# A helical minibinder against a DUF1801 domain

The target is a DUF1801 domain-containing protein from a Bacteroidia bacterium.

Target sequence: MSDVENFIYSNDGHQKDVMLFLHNYMVSQPAISAKIRFHIPFYYRKTWICYMNPRKDNSIEFCFIRGRELSDGQGILEYKGRVMVTSVNIKTVKDIPEQALFEVIQEAILLDENVPFTVKKKKK

Starting binder: EEEEDDEGAARRLRRELLEFAREMAVEIFRAAAGMDPETKIKYLEKAALMMEQLMEDMERDFSQ

Predicted starting complex, target first:
């Protein structure tokens, strides 16, 4: 078992189930790798794309490193006081907004492959 | 080895942030390698500003 899988299975209940679901989706994508950084699962291809942060309220915060650059057409991501990183909190597997989240994940993967870090998405 | 005091945890976080920043910087320089000199300078200036913002976000997320 990988270090990321060991981390996921060290958790219980809904947090384990949500992380396992999202992990299996992420590693099924071409050339995506998983690694523990900051004591939690990170995913990357060329650079870092996203990470899963178990929260004290028993949710999983699924975070996008280049979140500011994602379109998020269905509006599921929040900044929560951050500037670049955006996220969605998920309590159970049934609560995963699969269509919207998978669209954002696919956009983030393409962003990493095709767009150099620094492209601003929105003016302020 | 699993338990750290607050200063040890802060020192480890700082090391991890520096390593993460270095990994991102490598990819920034790789993207810049094919650019003409004028475009490269503008790109690197923008990338440095965005990296600073990203590191602030990461430090906030993991300082707890």
């Amino acid at each position: 078992m990988s270090d990321v899988e060991n981390f996921i299975y060290s958790n219980d209940g809904h947090q384990k189930d949500v992380m396992l679901f999202l992990h299996n989706y992420m590693v099924s994508q071409p050339a995506i790798s998983a690694k523990i950084r900051f004591h939690i699962p990170f995913y990357y291809r060329k650079t870092w794309i996203c990470y899963m942060n178990p929260r004290k309220d028993n949710s999983i915060e699924f975070c996008f490193i280049r979140g500011r650059e994602l379109s998020d057409g269905q509006g599921i991501l929040e900044y929560k006081g951050r500037v670049m990183v955006t996220s969605v909190n998920i309590k159970t597997v049934k609560d995963i907004p699969e269509q919207a989240l998978f669209e954002v994940i696919q956009e983030a993967i393409l962003l990493d492959e095709n767009v150099p870090f620094t492209v601003k998405k929105k003016k302020k | 080895e699993e338990e750290e005091d607050d200063e040890g945890a802060a020192r480890r976080l700082r090391r991890e942030l520096l390593e993460f920043a270095r990994e991102m910087a490598v990819e920034i320089f790789r993207a810049a390698a094919g650019m003409d000199p004028e475009t490269k300078i503008k790109y690197l200036e923008k990338a440095a500003l965005m990296m600073e913002q990203l590191m602030e976000d990461m430090e906030r997320d993991f300082s707890q």

Every structure and every statement about binding here comes from prediction, and none from measurement.

## The second helix and its acidic partner sites

The first variant puts glutamate in place of the binder's Lys46, a mutation predicted to be tolerated. The lysine rests against target Thr118, whereas the glutamate rests against neighbouring Val119. Since reversing the charge makes little difference, this position probably does not need to be positive. The starting binder remains the best design so far.

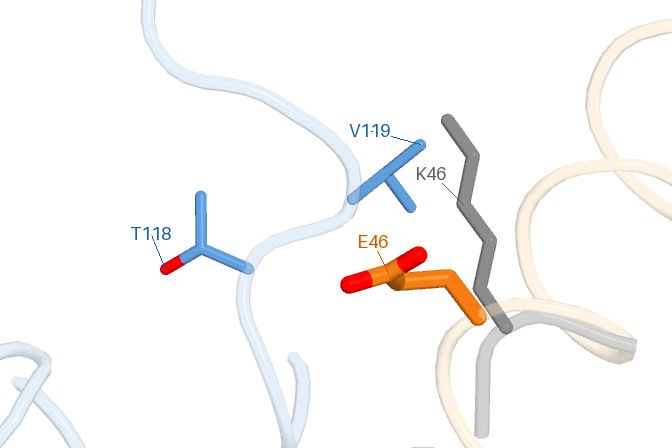
Glutamate (orange) in place of binder Lys46 (gray), with target Thr118 and Val119 (blue). Each close-up shows one of several predicted models, with close polar atoms joined by dashes; the discussion ignores those that don't recur across predictions.

With leucine in place of the binder's Asp57, the modelled interface deteriorates sharply, and no reliable binding pose emerges. The aspartate lies against target Arg82, Val83 and Val85 and hydrogen-bonds to the backbone of Val83, Met84 and Val85. A carboxylate is well suited to accepting hydrogen bonds from a loop's backbone amides. Leucine is similar in size but cannot accept them, which probably explains the loss. Asp57 stays.

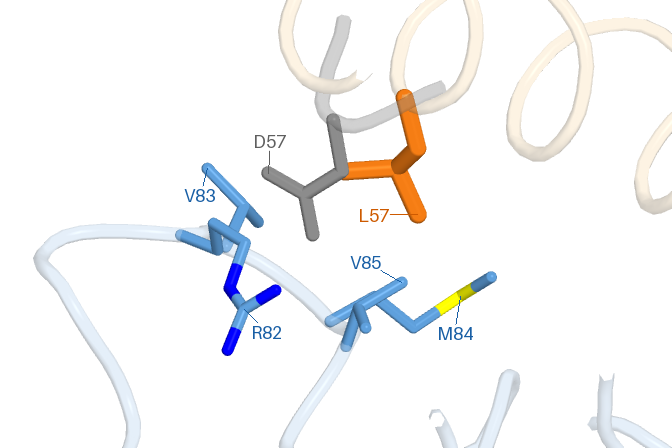
Leucine in place of binder Asp57, beside target Arg82, Val83, Met84 and Val85.

A variant with glycine in place of the binder's Phe20, glutamine in place of Glu27 and asparagine in place of Asp61 scores far below the starting design. It has no dependable pose and is set aside. Phe20 ordinarily packs against target Phe38, Phe42 and Trp48, and Glu27 against target Lys46 and Thr47. Asp61 hydrogen-bonds to target Tyr51 and forms a salt bridge with Arg82. Glycine removes the ring and tends to destabilize helices, while asparagine removes the bridging charge; either could contribute.

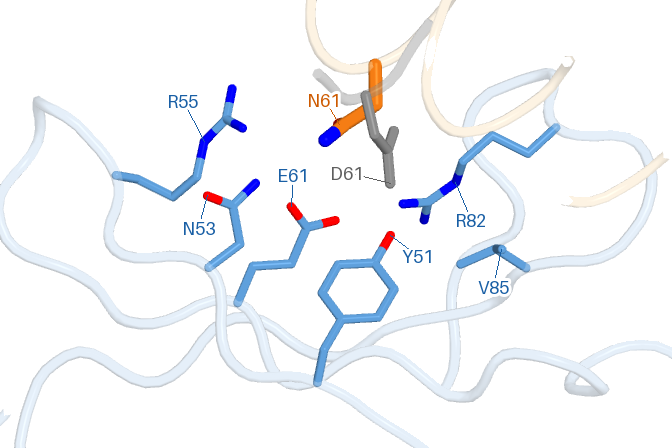
Asparagine in place of binder Asp61, with target residues including Tyr51 and Arg82.

Isoleucine in place of the binder's Gln53 is predicted to be advantageous. Both side chains contact target Val83 and Met84, so the likely gain is a better chemical match: a branched hydrocarbon replaces a polar amide against a nonpolar patch. Binder Tyr43 also picks up contact with target Phe117. This variant becomes the best design so far.

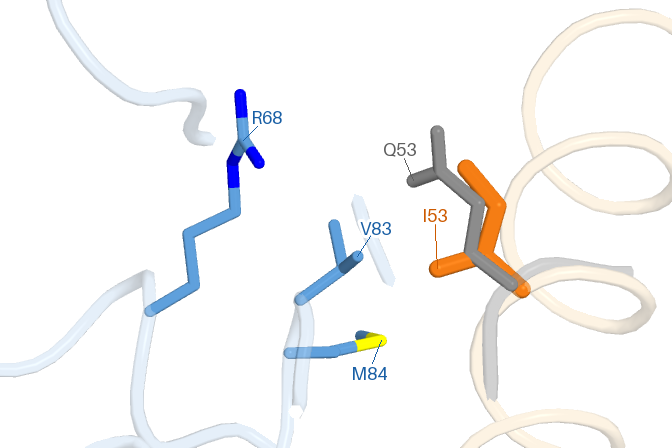
Isoleucine in place of binder Gln53, near target Arg68, Val83 and Met84.

Next come phenylalanine in place of the binder's Tyr43, isoleucine in place of Lys46 and methionine in place of Asp57. The combination underperforms severely in silico, gives no credible pose and is dropped. Before mutation, Tyr43 contacts target Pro116, Phe117 and Val119 and hydrogen-bonds to the Phe117 backbone, while Lys46 sits near the like charge of target Lys121. Losing Asp57's backbone hydrogen bonds could be enough to explain the result, given the leucine variant, although the other mutations may add to it.

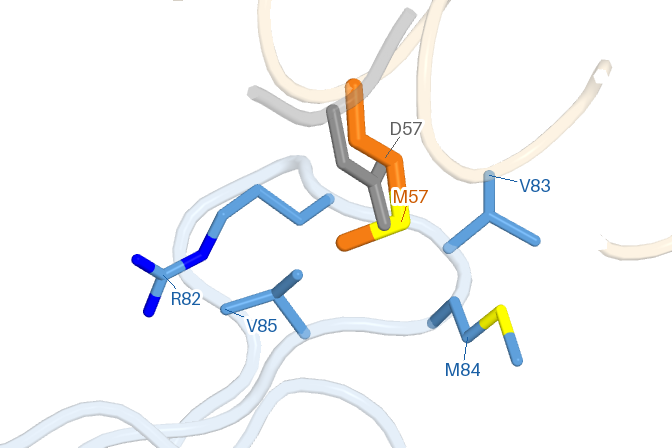
Methionine in place of binder Asp57, laid onto the earlier design's pose beside target Arg82, Val83, Met84 and Val85.

## The margins of the interface

Glutamate in place of the binder's Leu49 is predicted to be damaging. Neither residue makes sustained contact with the target, though binder Tyr43 loses its contact with target Pro116. The effect may be indirect, as the contacts offer no clear explanation. Leu49 is retained.

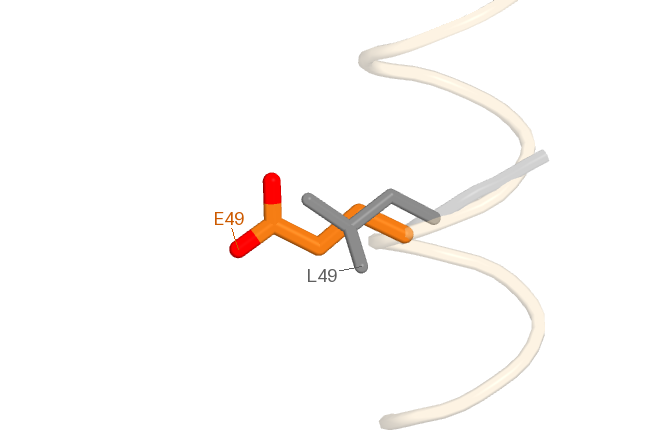
Glutamate in place of binder Leu49, with no target residue close enough to be drawn.

With serine in place of the binder's Leu17, methionine in place of Glu27 and glutamate in place of Tyr43, the variant scores below the best design so far. Serine only grazes target Phe38, against which the leucine packs. Glu43 contacts target Thr118 but gives up the tyrosine's interactions with Pro116, Phe117 and Val119. Met27 trades target Lys46 for Tyr44 and Trp48 while keeping Thr47. Among other shifts, binder Phe62 leaves target Phe42, and binder Asp61 approaches the like charge of target Glu61. Reduced nonpolar packing at positions 17 and 43 is a plausible cause, and none of the mutations is kept.

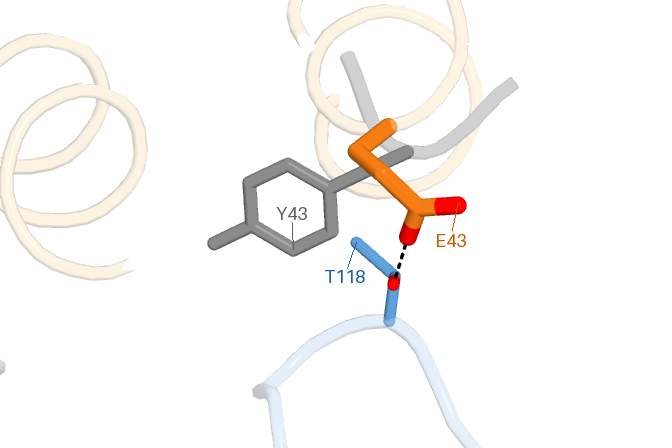
Glutamate in place of binder Tyr43 near target Thr118, with the old binder laid onto the new pose.

The modelled interface also deteriorates with phenylalanine in place of Gln64, at the binder's C terminus. Neither side chain holds a steady contact with the target. Elsewhere, binder Phe20 gains target Ile65 and binder Glu16 hydrogen-bonds to the target's Phe38 backbone, but binder Ala31 leaves target Pro116 and binder Tyr43 leaves target Phe117. These mixed changes do not readily account for the outcome. Gln64 stays.

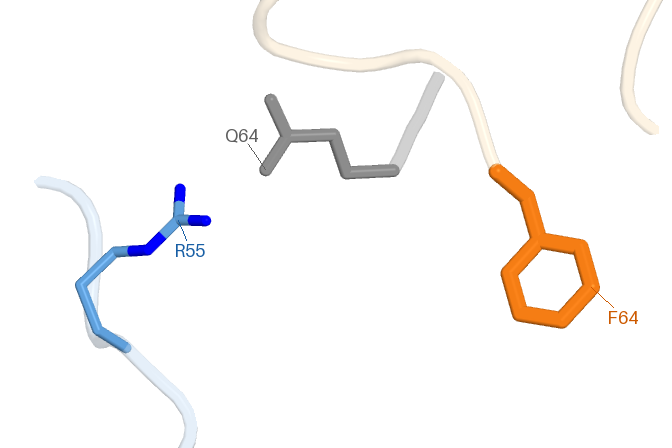
Phenylalanine in place of binder Gln64, near target Arg55.

## The aromatic patch and the Gly81 loop

Proline in place of the binder's Phe20, tryptophan in place of Tyr43, serine in place of Arg60 and glutamate in place of Gln64 are together predicted to be highly damaging. No trustworthy pose is found, and the variant is discarded. Proline is a natural suspect, because it disrupts helical hydrogen bonding and removes the ring that meets target Phe38, Phe42 and Trp48. However, serine is probably too short to reproduce Arg60's hydrogen bond to the target's Gly81 backbone, so the blame cannot be assigned.

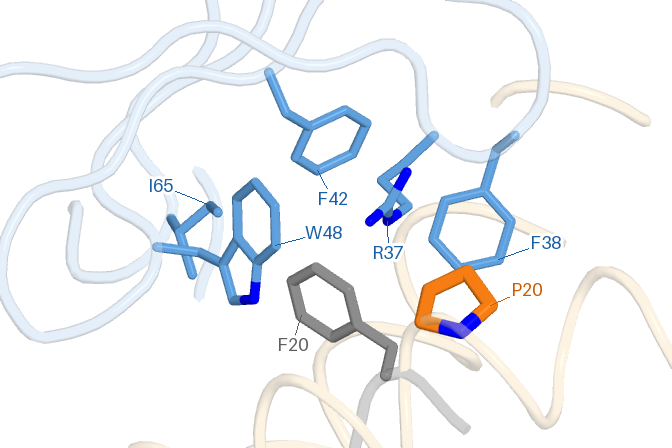
Proline in place of binder Phe20, with target Arg37, Phe38, Phe42, Trp48 and Ile65.

A variant with methionine in place of the binder's Glu27, serine in place of Ala47 and tyrosine in place of Arg60 outperforms the best design so far in silico and succeeds it. Met27 again reaches target Tyr44, Thr47 and Trp48, a largely aromatic surface that suits a flexible, nonpolar chain. Ser47 packs against target Phe117, which alanine only brushes. Tyr60 gives up the hydrogen bond to target Gly81 but lies against both Gly81 and Arg82. Binder Glu16 gains a hydrogen bond to target His39, while binder Glu23 and Tyr43 lose theirs to target Trp48 and Phe117.

Broader packing may outweigh the lost hydrogen bonds. Credit belongs to the set, especially as Met27 also appears in an earlier variant that underperforms.

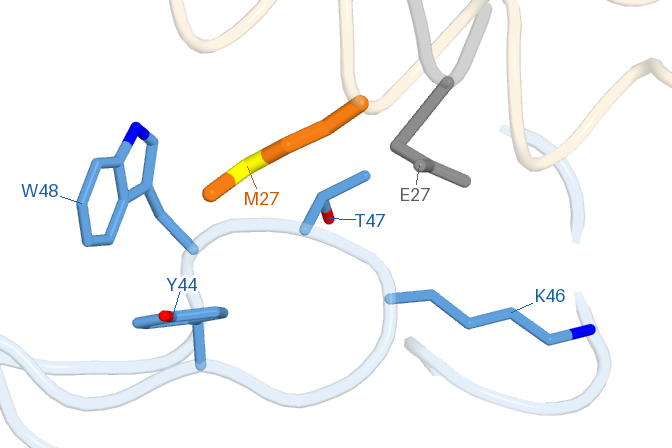
Methionine in place of binder Glu27, with target Tyr44, Lys46, Thr47 and Trp48.

Glutamine in place of the binder's Lys46 leaves the modelled interface about as good as before. The lysine now only skims target Phe117 and Val119, whereas glutamine packs against Phe117 and hydrogen-bonds to the Val119 backbone. The added contacts bring no evident benefit, consistent with a permissive position at the rim. The mutation is not adopted here.

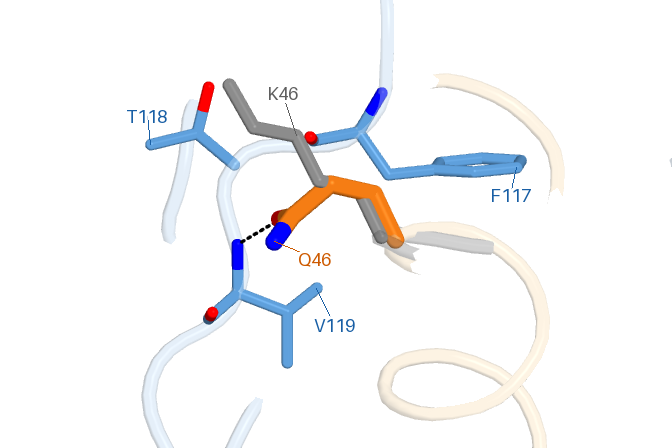
Glutamine in place of binder Lys46, beside target Phe117, Thr118 and Val119.

With lysine in place of the binder's Phe20, histidine in place of Glu23, tyrosine in place of Leu49 and phenylalanine in place of Tyr60, the variant scores far lower. It lacks a convincing pose and is not kept. Lysine brings a positive charge to the aromatic patch beside target Arg37, and histidine removes Glu23's salt bridges to target Lys35 and Arg37. Both look poorly matched to this surface, though effects from Tyr49 and Phe60 cannot be excluded.

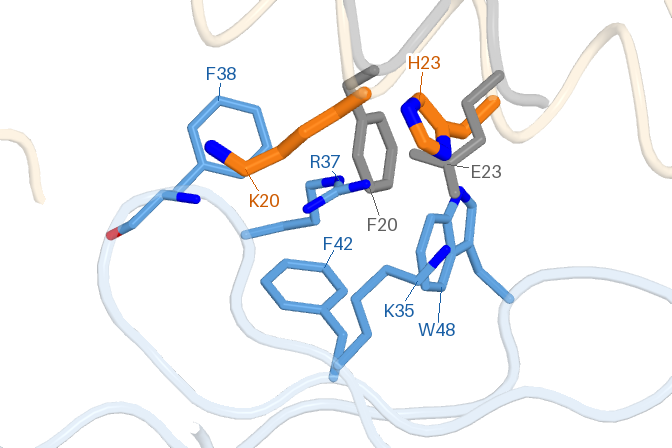
Lysine and histidine in place of binder Phe20 and Glu23, laid onto the earlier design's pose with target Lys35, Arg37, Phe38, Phe42 and Trp48.

## The surface around Ile65 and Tyr51

Glutamine in place of the binder's Glu23, tyrosine in place of Leu54 and phenylalanine in place of Tyr60 make the modelled interface deteriorate greatly. Gln23 hydrogen-bonds to target Arg37, but the salt bridges and the Trp48 contact disappear. Tyr54 keeps the leucine's partners, target Ile65 and Met84, and extends to Arg66. Phe60 retains target Arg82 but loses Gly81. Lost charge pairing and crowding by the larger ring at position 54 are both possible causes. The best design so far stands.

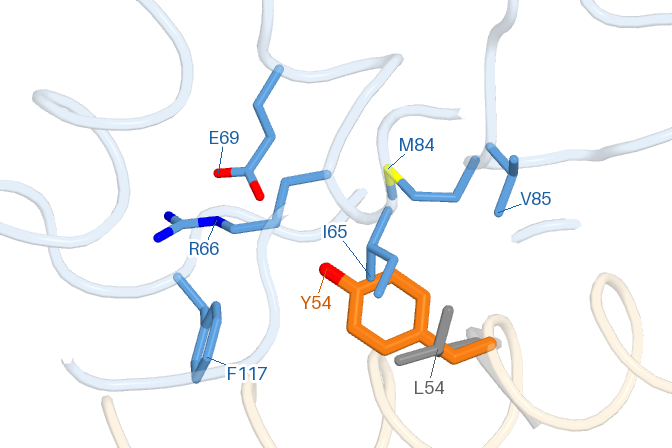
Tyrosine in place of binder Leu54, with target residues including Ile65, Arg66 and Met84.

A variant carrying glutamate in place of the binder's Met24, glutamate in place of Leu54 and glutamine in place of Met58 underperforms by a wide margin in silico. Its pose is unreliable, and it is set aside. The original side chains all cover nonpolar target surface: Met24 meets Trp48 and Phe117, Leu54 meets Ile65 and Met84, and Met58 meets Phe38 and Phe42. Burying polar or charged groups there would probably cost their hydration with little in return.

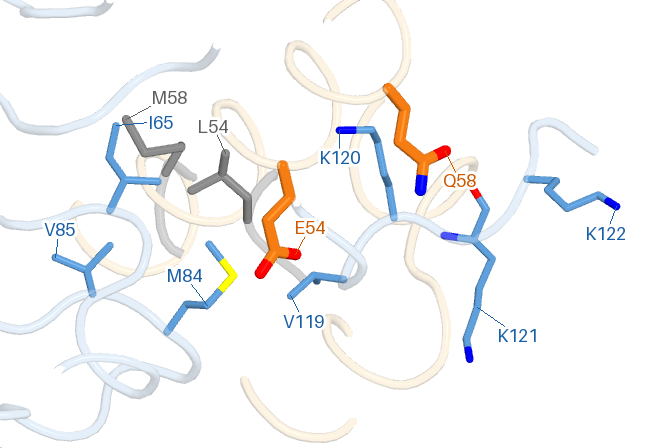
Glutamate and glutamine in place of binder Leu54 and Met58, with target residues including Ile65, Met84 and Val85.

Leucine in place of the binder's Glu1, isoleucine in place of Ala31, glutamine in place of Lys46 and leucine in place of Met58 are jointly predicted to be advantageous, giving a new best design so far. Ile31 reaches target Lys46, where alanine has no steady partner. Leu58 keeps target Phe38 and exchanges Phe42 for Tyr51, while binder Leu54 loses target Met84. Position 1 remains clear of the target, and Gln46 only grazes target Val119. The new packing at positions 31 and 58 is the likeliest source of the gain, but neither is tested alone.

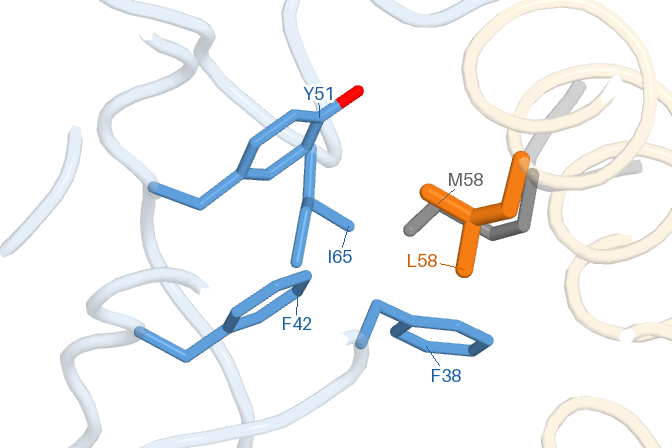
Leucine in place of binder Met58, with target Phe38, Phe42, Tyr51 and Ile65.

## Polar contacts and their nonpolar neighbours

With glutamine in place of the binder's Arg12, tryptophan in place of Met27 and methionine in place of Asp57, the variant scores far below the best design so far. It finds no secure pose and is dropped. Arg12's hydrogen bond to target His39 is put at risk, and tryptophan may be too bulky beside target Tyr44 and Trp48. The simplest reading is again the loss of Asp57's hold on the target backbone.

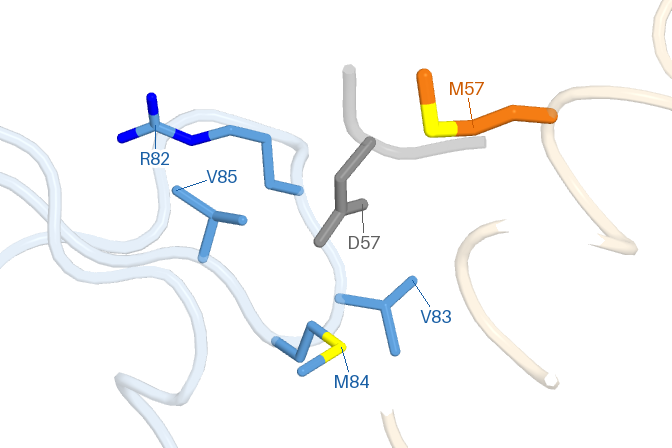
Methionine in place of binder Asp57, laid onto the earlier design's pose near target Arg82, Val83, Met84 and Val85.

Arginine in place of the binder's Glu23, isoleucine in place of Met50, tyrosine in place of Leu54 and glutamate in place of Leu58 are predicted to be severely damaging together. No well-defined pose results, and they are not kept. Arginine would face target Arg37 with a like charge, and glutamate would put a charge against target Phe38 and Tyr51. Ile50 and Tyr54 also alter the shapes presented to target Met84 and Ile65. The individual costs cannot be separated.

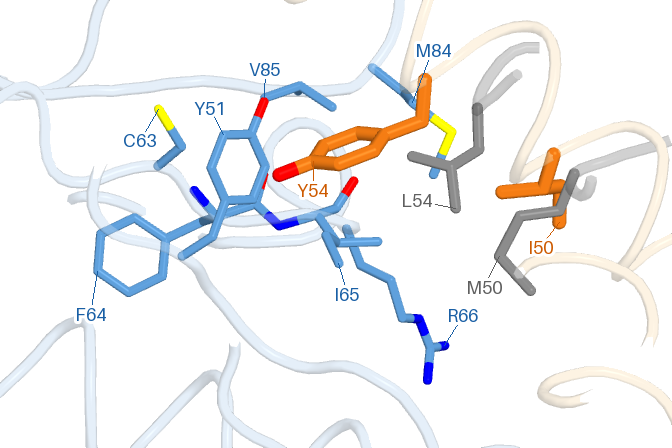
Isoleucine and tyrosine in place of binder Met50 and Leu54, laid onto the earlier design's pose with target residues including Ile65 and Met84.

## What the target asks of a binder

The best design overall carries Leu1, Met27, Ile31, Gln46, Ser47, Ile53, Leu58 and Tyr60. It scores far above the starting binder, and its interface is predicted with confidence.

Final binder: LEEEDDEGAARRLRRELLEFAREMAVMIFRIAAGMDPETKIKYLEQSALMMEILMEDLEYDFSQ

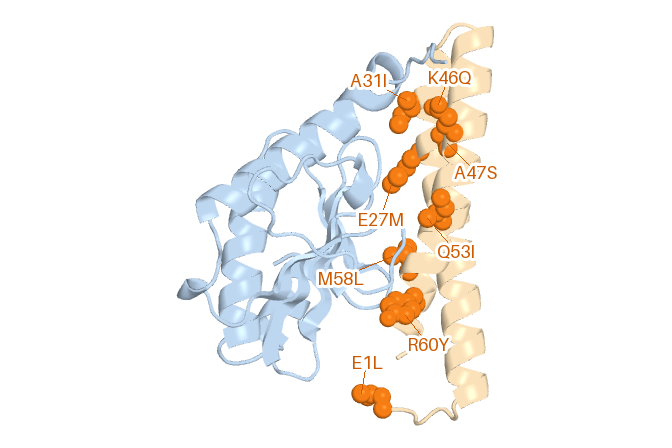
The final complex, with the target in pale blue, the binder in pale orange and side chains that differ from the start as orange spheres.

The predictions favor a nonpolar face with well-placed acidic groups. The clearest single-mutation evidence supports aspartate at binder position 57, hydrogen-bonding to the backbone of target Val83 to Val85, and a hydrophobic residue such as isoleucine at 53, against target Val83 and Met84.

Contacts and combined mutations suggest the rest. Binder Phe20 and Phe62 supply rings to the target's aromatic surface around Phe38 and Phe42, supported by binder Leu13, Leu17 and Leu58. Binder Met24 and Met27 cover target Trp48, while binder Met50 and Leu54 meet target Met84 and Ile65. Binder Glu23 and Asp61 pair with target Arg37 and Arg82, and binder Arg12 and Glu16 hydrogen-bond to target His39. Ile31 and Tyr60 extend the binder's packing at the edges, and its position 46 accepts lysine, glutamate or glutamine.

The predictions disfavor replacing Asp57 with a hydrophobic residue. They also disfavor combinations that remove Phe20, neutralize or reverse Glu23, enlarge Leu54 to tyrosine, or put charge into the nonpolar face. Even positions without steady target contact deserve care, since glutamate at binder position 49 and phenylalanine at 64 each underperform in silico.